Q: What is the target, and where does the binder sit on it?

A: It is proteasome assembly chaperone 4 from Ditrysia. The site is a largely hydrophobic face of beta strands, together with the loops around it.

Q: I have its sequence and that of a 70-residue helical minibinder.

Target: METGKPQVTSSRKDITYKPSAWSVHQFEIWSGELLCKAVALRVDGALLLWVGSGGAPELSEVALGMPGAGRAALATTLVGADGAATALARRLSAALARPVYVCSGLVFDRFTMPLVESGLITEIKSRPECF

Starting binder: MSAEEIARFLEEAEELFRRGGPEAQELLSPENNPVLVSTMIEVILRNPDASAEELAEEVLRELMRRILGQ

Predicted structure:
Amino acid sequence: METGKPQVTSSRKDITYKPSAWSVHQFEIWSGELLCKAVALRVDGALLLWVGSGGAPELSEVALGMPGAGRAALATTLVGADGAATALARRLSAALARPVYVCSGLVFDRFTMPLVESGLITEIKSRPECF
Amino acid sequence: MSAEEIARFLEEAEELFRRGGPEAQELLSPENNPVLVSTMIEVILRNPDASAEELAEEVLRELMRRILGQ
């Protein structure tokens, strides 16, 4: 059984407030066990994605990805190391063709990050209106 | 902040922006996204003990100052 299969646990519908373009989508990413909790804020023209857990509220890494021509994208580190959040921001920005801010309340493990990214991509494909 | 606290903060902030009339709604223009995001992050980091409602109010106040000069 491959990893990256998210289970979305929400007490309410994830809907855009009328007439606002803001959309807040809370979900969890699992691979046998909980890997992380995520919150996606879609605003007009951009996405803010927070990935973390309930026990570590610090923003250890913050990065911005900007789309380029075709499937190209650039990313820059805003807070913390030029690491996994920066790579994710670049890839998600390319995939979504929009600016993506990635904020992390966790330091991404090299072994966990591919699973988290897979779960994010799966959720984006499953619920594209939330991204 | 936990994911639940972040989601609640974002919901509170959106409600305040929506109810704040044309000036507050202008804050959500795409050209303001970098300032919006940086302000959210700064407010969260500077106020580790604040409630979601308090954070939302501080973000709105700070954005009004930074973007609208108020």
């Amino acid at each position: 059984m491959e990893t990256g299969k998210p289970q979305v646990t929400s007490s309410r519908k994830d809907i855009t407030y009328k007439p606002s373009a803001w959309s807040v989508h809370q979900f969890e990413i699992w691979s046998g066990e909980l890997l992380c909790k995520a919150v996606a804020l879609r605003v007009d023209g951009a996405l803010l994605l927070w990935v973390g857990s309930g026990g570590a509220p610090e923003l250890s890494e913050v990065a911005l990805g900007m789309p380029g021509a075709g499937r190209a994208a650039l990313a820059t580190t805003l807070v913390g190391a030029d690491g996994a959040a920066t790579a994710l921001a670049r890839r998600l920005s390319a995939a979504l063709a929009r600016p993506v801010y990635v904020c992390s309340g966790l330091v991404f493990d090299r072994f966990t990050m591919p699973l988290v990214e897979s779960g994010l991509i799966t959720e984006i494909k499953s619920r594209p209106e939330c991204f | 902040m936990s994911a639940e606290e972040i989601a609640r903060f974002l919901e509170e902030a959106e409600e305040l922006f929506r109810r704040g009339g044309p000036e507050a709604q202008e804050l959500l223009s795409p050209e303001n996204n970098p300032v919006l995001v940086s302000t959210m992050i700064e407010v969260i980091l500077r106020n580790p003990d604040a409630s979601a409602e308090e954070l939302a109010e501080e973000v709105l106040r700070e954005l009004m100052r930074r973007i609208l000069g108020q």

What are the mutants judged on?

A: Every structure and binding outcome here comes from computation, with no experimental measurement behind it. Each mutant is compared with the working design, meaning the best one so far.

Q: What happens with tyrosine in place of Glu14?

A: Glu14, in the binder's first helix, hydrogen-bonds to the target's Ser20 and rests against Trp22. The replacement is predicted to be very harmful. No reliable pose emerges, so it is only an inference that the large ring fits poorly against this loop. Glu14 stays.

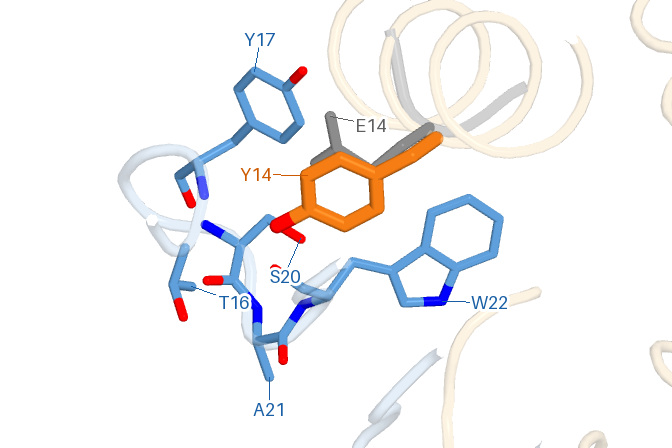
Tyrosine (orange) in place of Glu14 (gray), overlaid on the earlier pose, with target Ser20, Ala21 and Trp22 in blue. The close-ups each come from a single predicted structure, whose polar contacts are dashed; the text goes by what most predictions agree on, which may be fewer bonds.

Q: How about phenylalanine in place of Ile6, with glutamate in place of Ser38?

A: Ile6, in the first helix, touches the target's Val39 and Trp50, while Ser38, in the third, has no stable partner. This mutant is a better predicted binder and becomes the working design. Phe6 additionally reaches target Leu48, and Glu38 lies against target Tyr101 and hydrogen-bonds to it. Fuller packing, the new bond or both could be responsible.

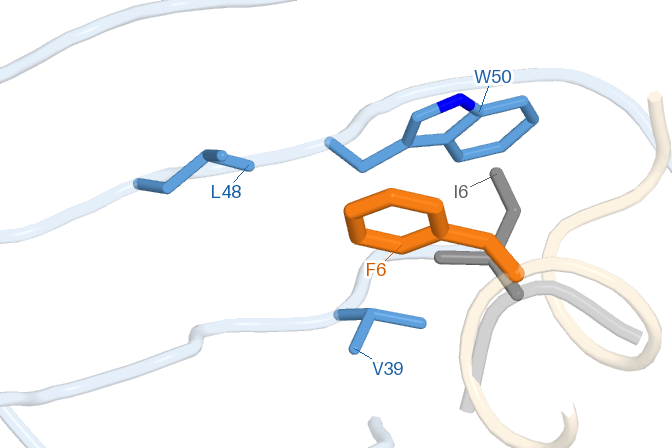
Phenylalanine in place of Ile6, with target Val39, Leu48 and Trp50.

Q: And methionine in place of Arg18?

A: Arg18, in the first helix, only grazes the target's Ser20. The replacement is predicted to be harmless, but brings no gain and is not kept. Methionine brushes the target from Tyr17 to Ser20, probably too lightly to matter, while binder Met40 loses contact with target Trp22 and Leu41.

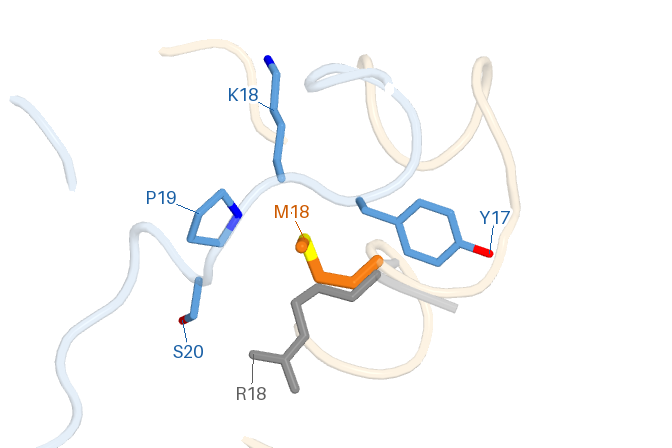
Methionine in place of Arg18, with target Tyr17, Lys18, Pro19 and Ser20.

Q: What about leucine in place of Ala3, plus glycine in place of Pro30?

A: Ala3, in the first helix, meets the target's Lys37, and Pro30, in the third, meets its Asp44. The pair makes a poorer predicted binder and is dropped. Leu3 adds target Val39 and Gly54, and the Gly30 backbone bonds to Asp44, but the binder shifts. Its Met1 loses a backbone hydrogen bond to target Pro57, its Glu4 a salt bridge to Lys37, and its Phe6 the contact with Leu48. Either leucine's bulk or glycine's flexibility might cause this.

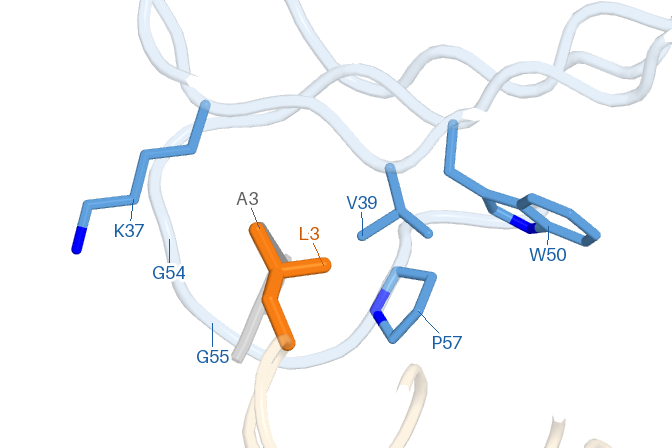
Leucine in place of Ala3, with target Lys37, Val39, Trp50 and Gly54.

Q: What does leucine in place of Phe6 do?

A: Phe6 lies against the target's Val39, Leu48 and Trp50. Leucine is predicted to be harmless, though Phe6 is retained. The Leu48 contact goes, as does binder Met1's backbone bond, which suggests that covering Val39 and Trp50 with a hydrophobic group is enough here.

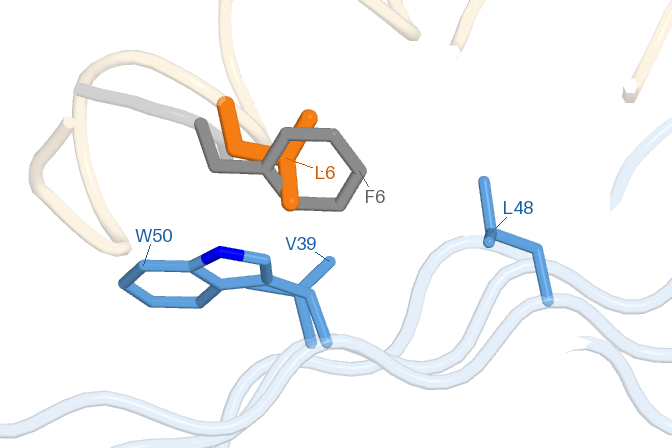
Leucine in place of Phe6, with target Val39, Leu48 and Trp50.

Q: And isoleucine in place of Val37?

A: Val37, in the third helix, sits against the target's Leu48 and Tyr101. This replacement is predicted to be helpful and joins the working design. Isoleucine has the same partners, while binder Ile41 loses touch with both. The extra carbon may fill the space more snugly, but the contacts alone do not explain the gain.

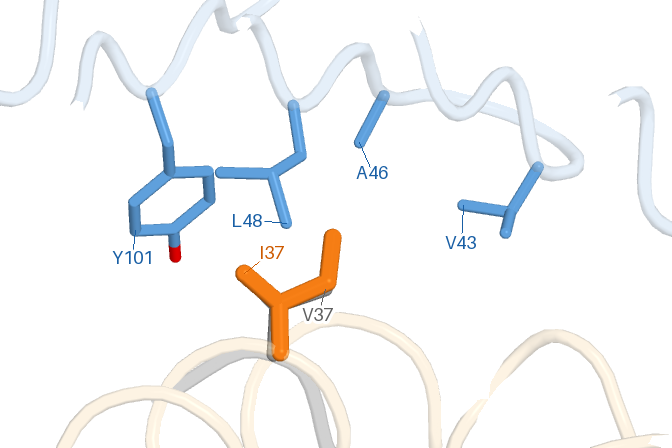
Isoleucine in place of Val37, with target Val43, Ala46, Leu48 and Tyr101.

Q: How does tryptophan in place of Ser29 fare?

A: Ser29 is in a binder loop and makes no lasting contact with the target. Predicted binding is essentially unchanged, so serine stays. Tryptophan finds no steady partner either, so its large surface presumably goes unused.

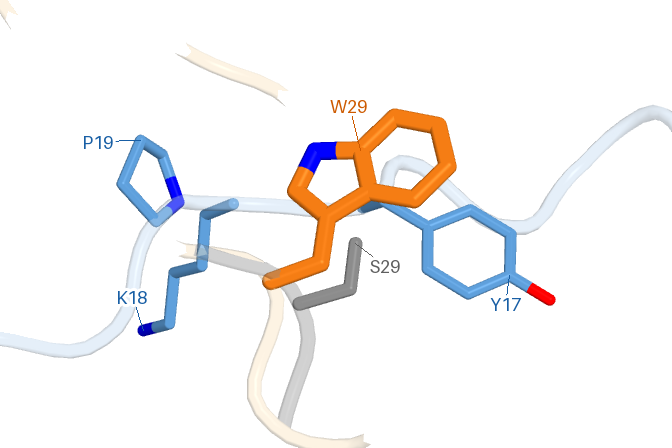
Tryptophan in place of Ser29, with target Tyr17, Lys18 and Pro19.

Q: What about phenylalanine in place of Glu14?

A: In the working design, Glu14 touches the target's Ser20 and Trp22, and hydrogen-bonds to Ser20 and the backbone of Ala21 and Trp22. The mutant is a far poorer predicted binder and is set aside. The ring leans on target Tyr17 and Trp22 but cannot make those bonds, and packing apparently does not make up for them.

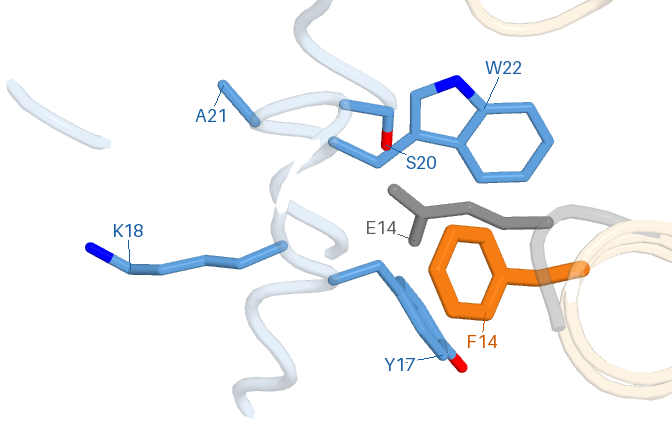
Phenylalanine in place of Glu14, with target Tyr17, Ser20, Ala21 and Trp22.

Q: And phenylalanine in place of Ile44?

A: Ile44, in the third helix, just reaches the target's Leu59. The replacement is predicted to be neutral and is not adopted. Phenylalanine makes fuller contact with Leu59, and a few contacts change elsewhere, but extra packing on this loop residue seems to be worth little.

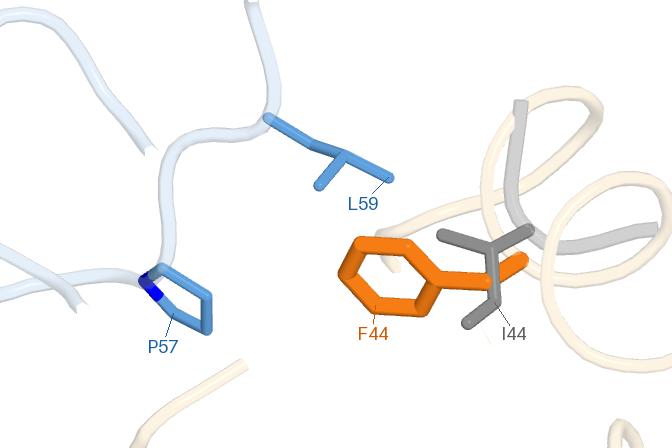
Phenylalanine in place of Ile44, with target Pro57 and Leu59.

Q: What comes of tryptophan in place of Leu10?

A: Leu10 extends from the first helix onto the target's strand residues Val24 and Leu41. Tryptophan is predicted to be very harmful, so leucine remains. The ring trades Val24 for target Leu48, while binder Ile37 loses Leu48 and binder Ala13 loses target Trp22. It is probably too bulky for this spot and disturbs the packing around it.

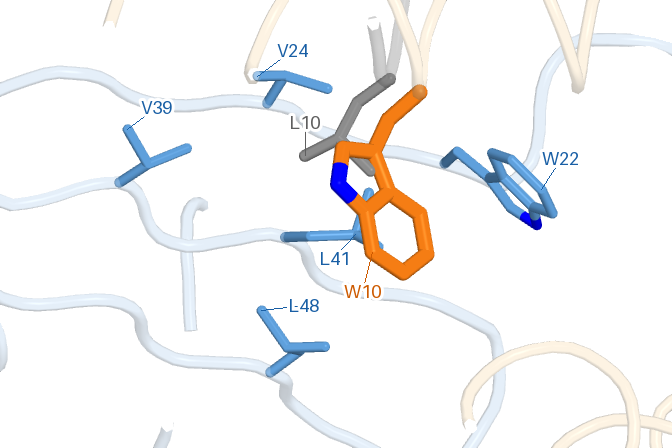
Tryptophan in place of Leu10, with target Trp22, Val24, Leu41 and Leu48.

Q: How about glutamate in place of Phe6?

A: Phe6 covers the target's Val39, Leu48 and Trp50. With glutamate, the design is a much poorer predicted binder, and it is discarded. There is no dependable pose to interpret, but burying a charge against that hydrophobic patch is likely to be costly.

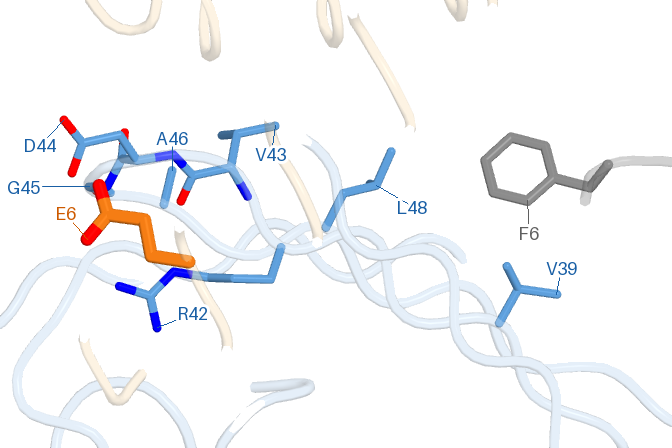
Glutamate in place of Phe6, overlaid on the earlier pose, with target Val39, Val43, Asp44 and Leu48.

Q: And asparagine in place of Glu14?

A: Glu14 bonds to the target's Ser20 and the neighbouring loop backbone. Asparagine is predicted to be harmless, without displacing glutamate from the working design. It gives up the backbone bonds, keeps the one to Ser20, and touches target Tyr17 and Trp22. Given how both aromatic rings fare, a modestly sized polar group that bonds to Ser20 seems to matter more than charge.

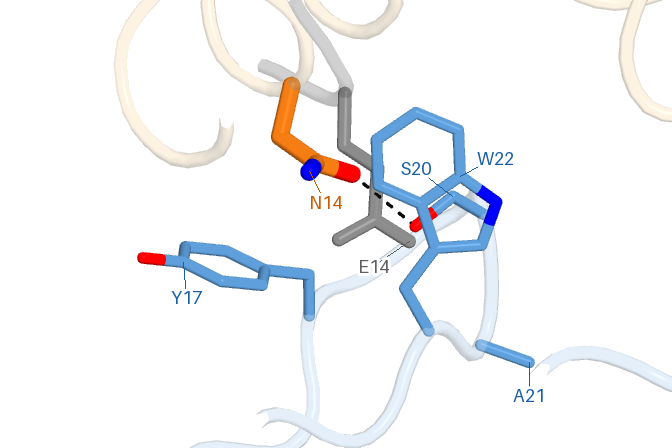
Asparagine in place of Glu14, with target Tyr17, Ser20, Ala21 and Trp22.

Q: What does glycine in place of Asn33 do?

A: Asn33, in the third helix, rests on the target's Val43 and hydrogen-bonds to the backbone of its Asp44. This is predicted to be harmful, and Asn33 stays. Glycine hardly reaches either residue. The lost bond and packing are the likely cost, and glycine may also loosen the helix.

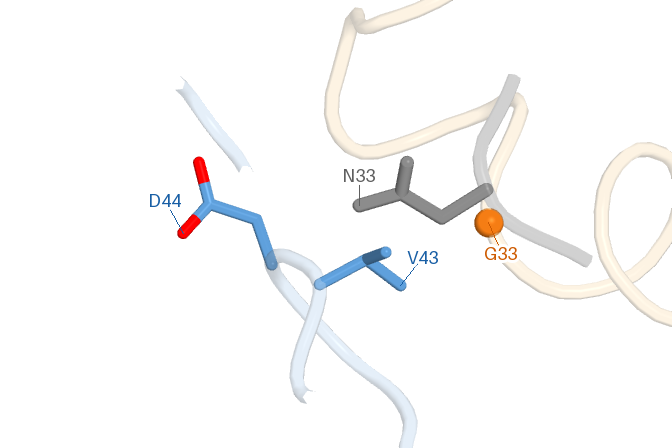
Glycine in place of Asn33, with target Val43 and Asp44.

Q: What about valine in place of Leu36?

A: Leu36, in the third helix, lies against the target's Trp22. Valine gives a better predicted binder, which becomes the working design. It still touches Trp22, while binder Ala7 gains target Gln26 and binder Ala13 loses Trp22. A shorter side chain may let the helices settle differently, though the contacts give no clear reason.

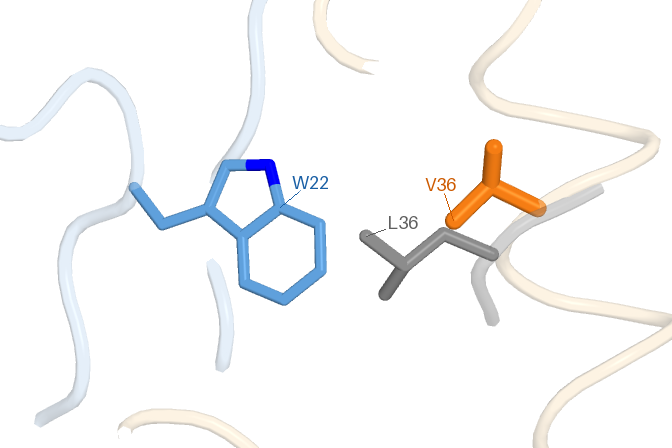
Valine in place of Leu36, with target Trp22.

Q: And glutamate in place of Ala3, together with valine in place of Ile37?

A: Ala3 now touches the target's Lys37 and Trp50, and binder Ile37 touches target Leu48 and Tyr101. The combination is predicted to be very harmful, and neither replacement is kept. Val37 holds the same partners. Glu3 forms a salt bridge with target Lys37 and trades Trp50 for Val39, but further along the helix Glu14 loses its bonds to target Ser20 and Ala21. That loss may outweigh the new charge pair.

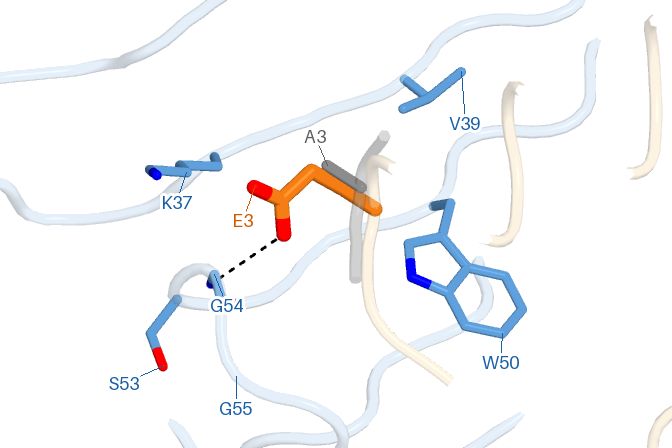
Glutamate in place of Ala3, with target Lys37, Val39 and Trp50.

Q: How does valine in place of Ile37 fare alone?

A: Ile37 again starts against the target's Leu48 and Tyr101. The mutant is a poorer predicted binder, so isoleucine stays. Valine touches the same residues, presumably less closely. The drop is smaller than for the pair, suggesting that Glu3 adds harm of its own there.

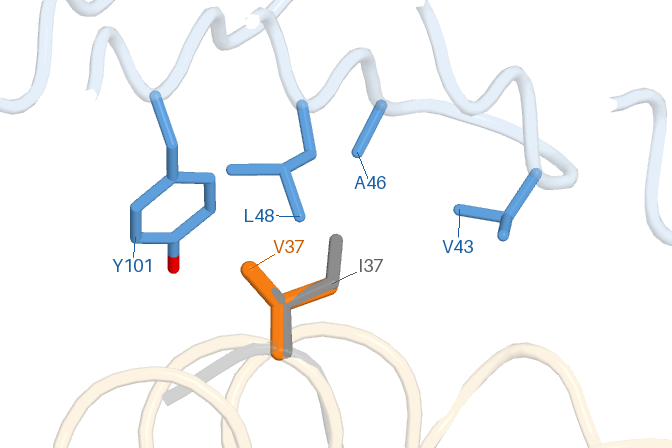
Valine in place of Ile37, with target Val43, Ala46, Leu48 and Tyr101.

Q: Which design comes out best overall?

A: The one with phenylalanine in place of Ile6, valine in place of Leu36, isoleucine in place of Val37 and glutamate in place of Ser38. It is a far better predicted binder than the start, and its interface is modelled with confidence.

Its sequence is: MSAEEFARFLEEAEELFRRGGPEAQELLSPENNPVVIETMIEVILRNPDASAEELAEEVLRELMRRILGQ

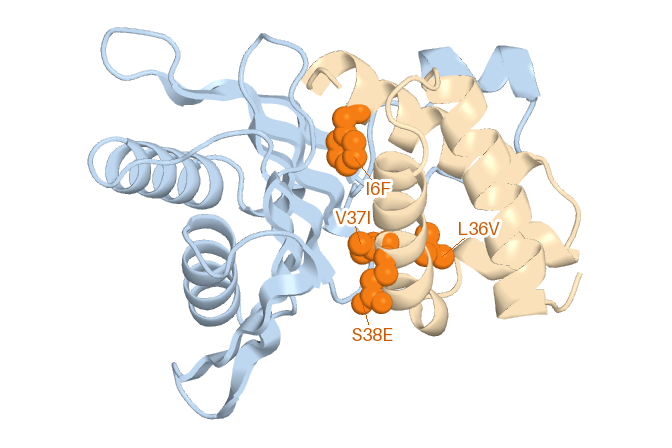
The whole final complex, with the target pale blue, the binder pale orange and the side chains that differ from the start as orange spheres.

Q: So what does this target want from a binder?

A: The predictions favor well-sized hydrophobic side chains over the strands: phenylalanine or leucine at binder position 6 against target Val39 and Trp50, leucine at 10 against target Val24 and Leu41, and isoleucine over valine at 37 against target Leu48 and Tyr101. Beside target Trp22, they prefer valine to leucine at 36.

At the loops they favor hydrogen bonds, from glutamate or asparagine at binder position 14 to target Ser20, and from asparagine at 33 to the backbone of target Asp44. Glutamate at 38 bonds to target Tyr101, though its separate value is unknown.

They disfavor aromatic rings at binder position 14, tryptophan at 10, a negative charge at 6 and glycine at 33. Alanine looks safest at 3, although larger residues appear there only in double mutants. The hydrophobic replacements at 18, 29 and 44 bring no predicted gain.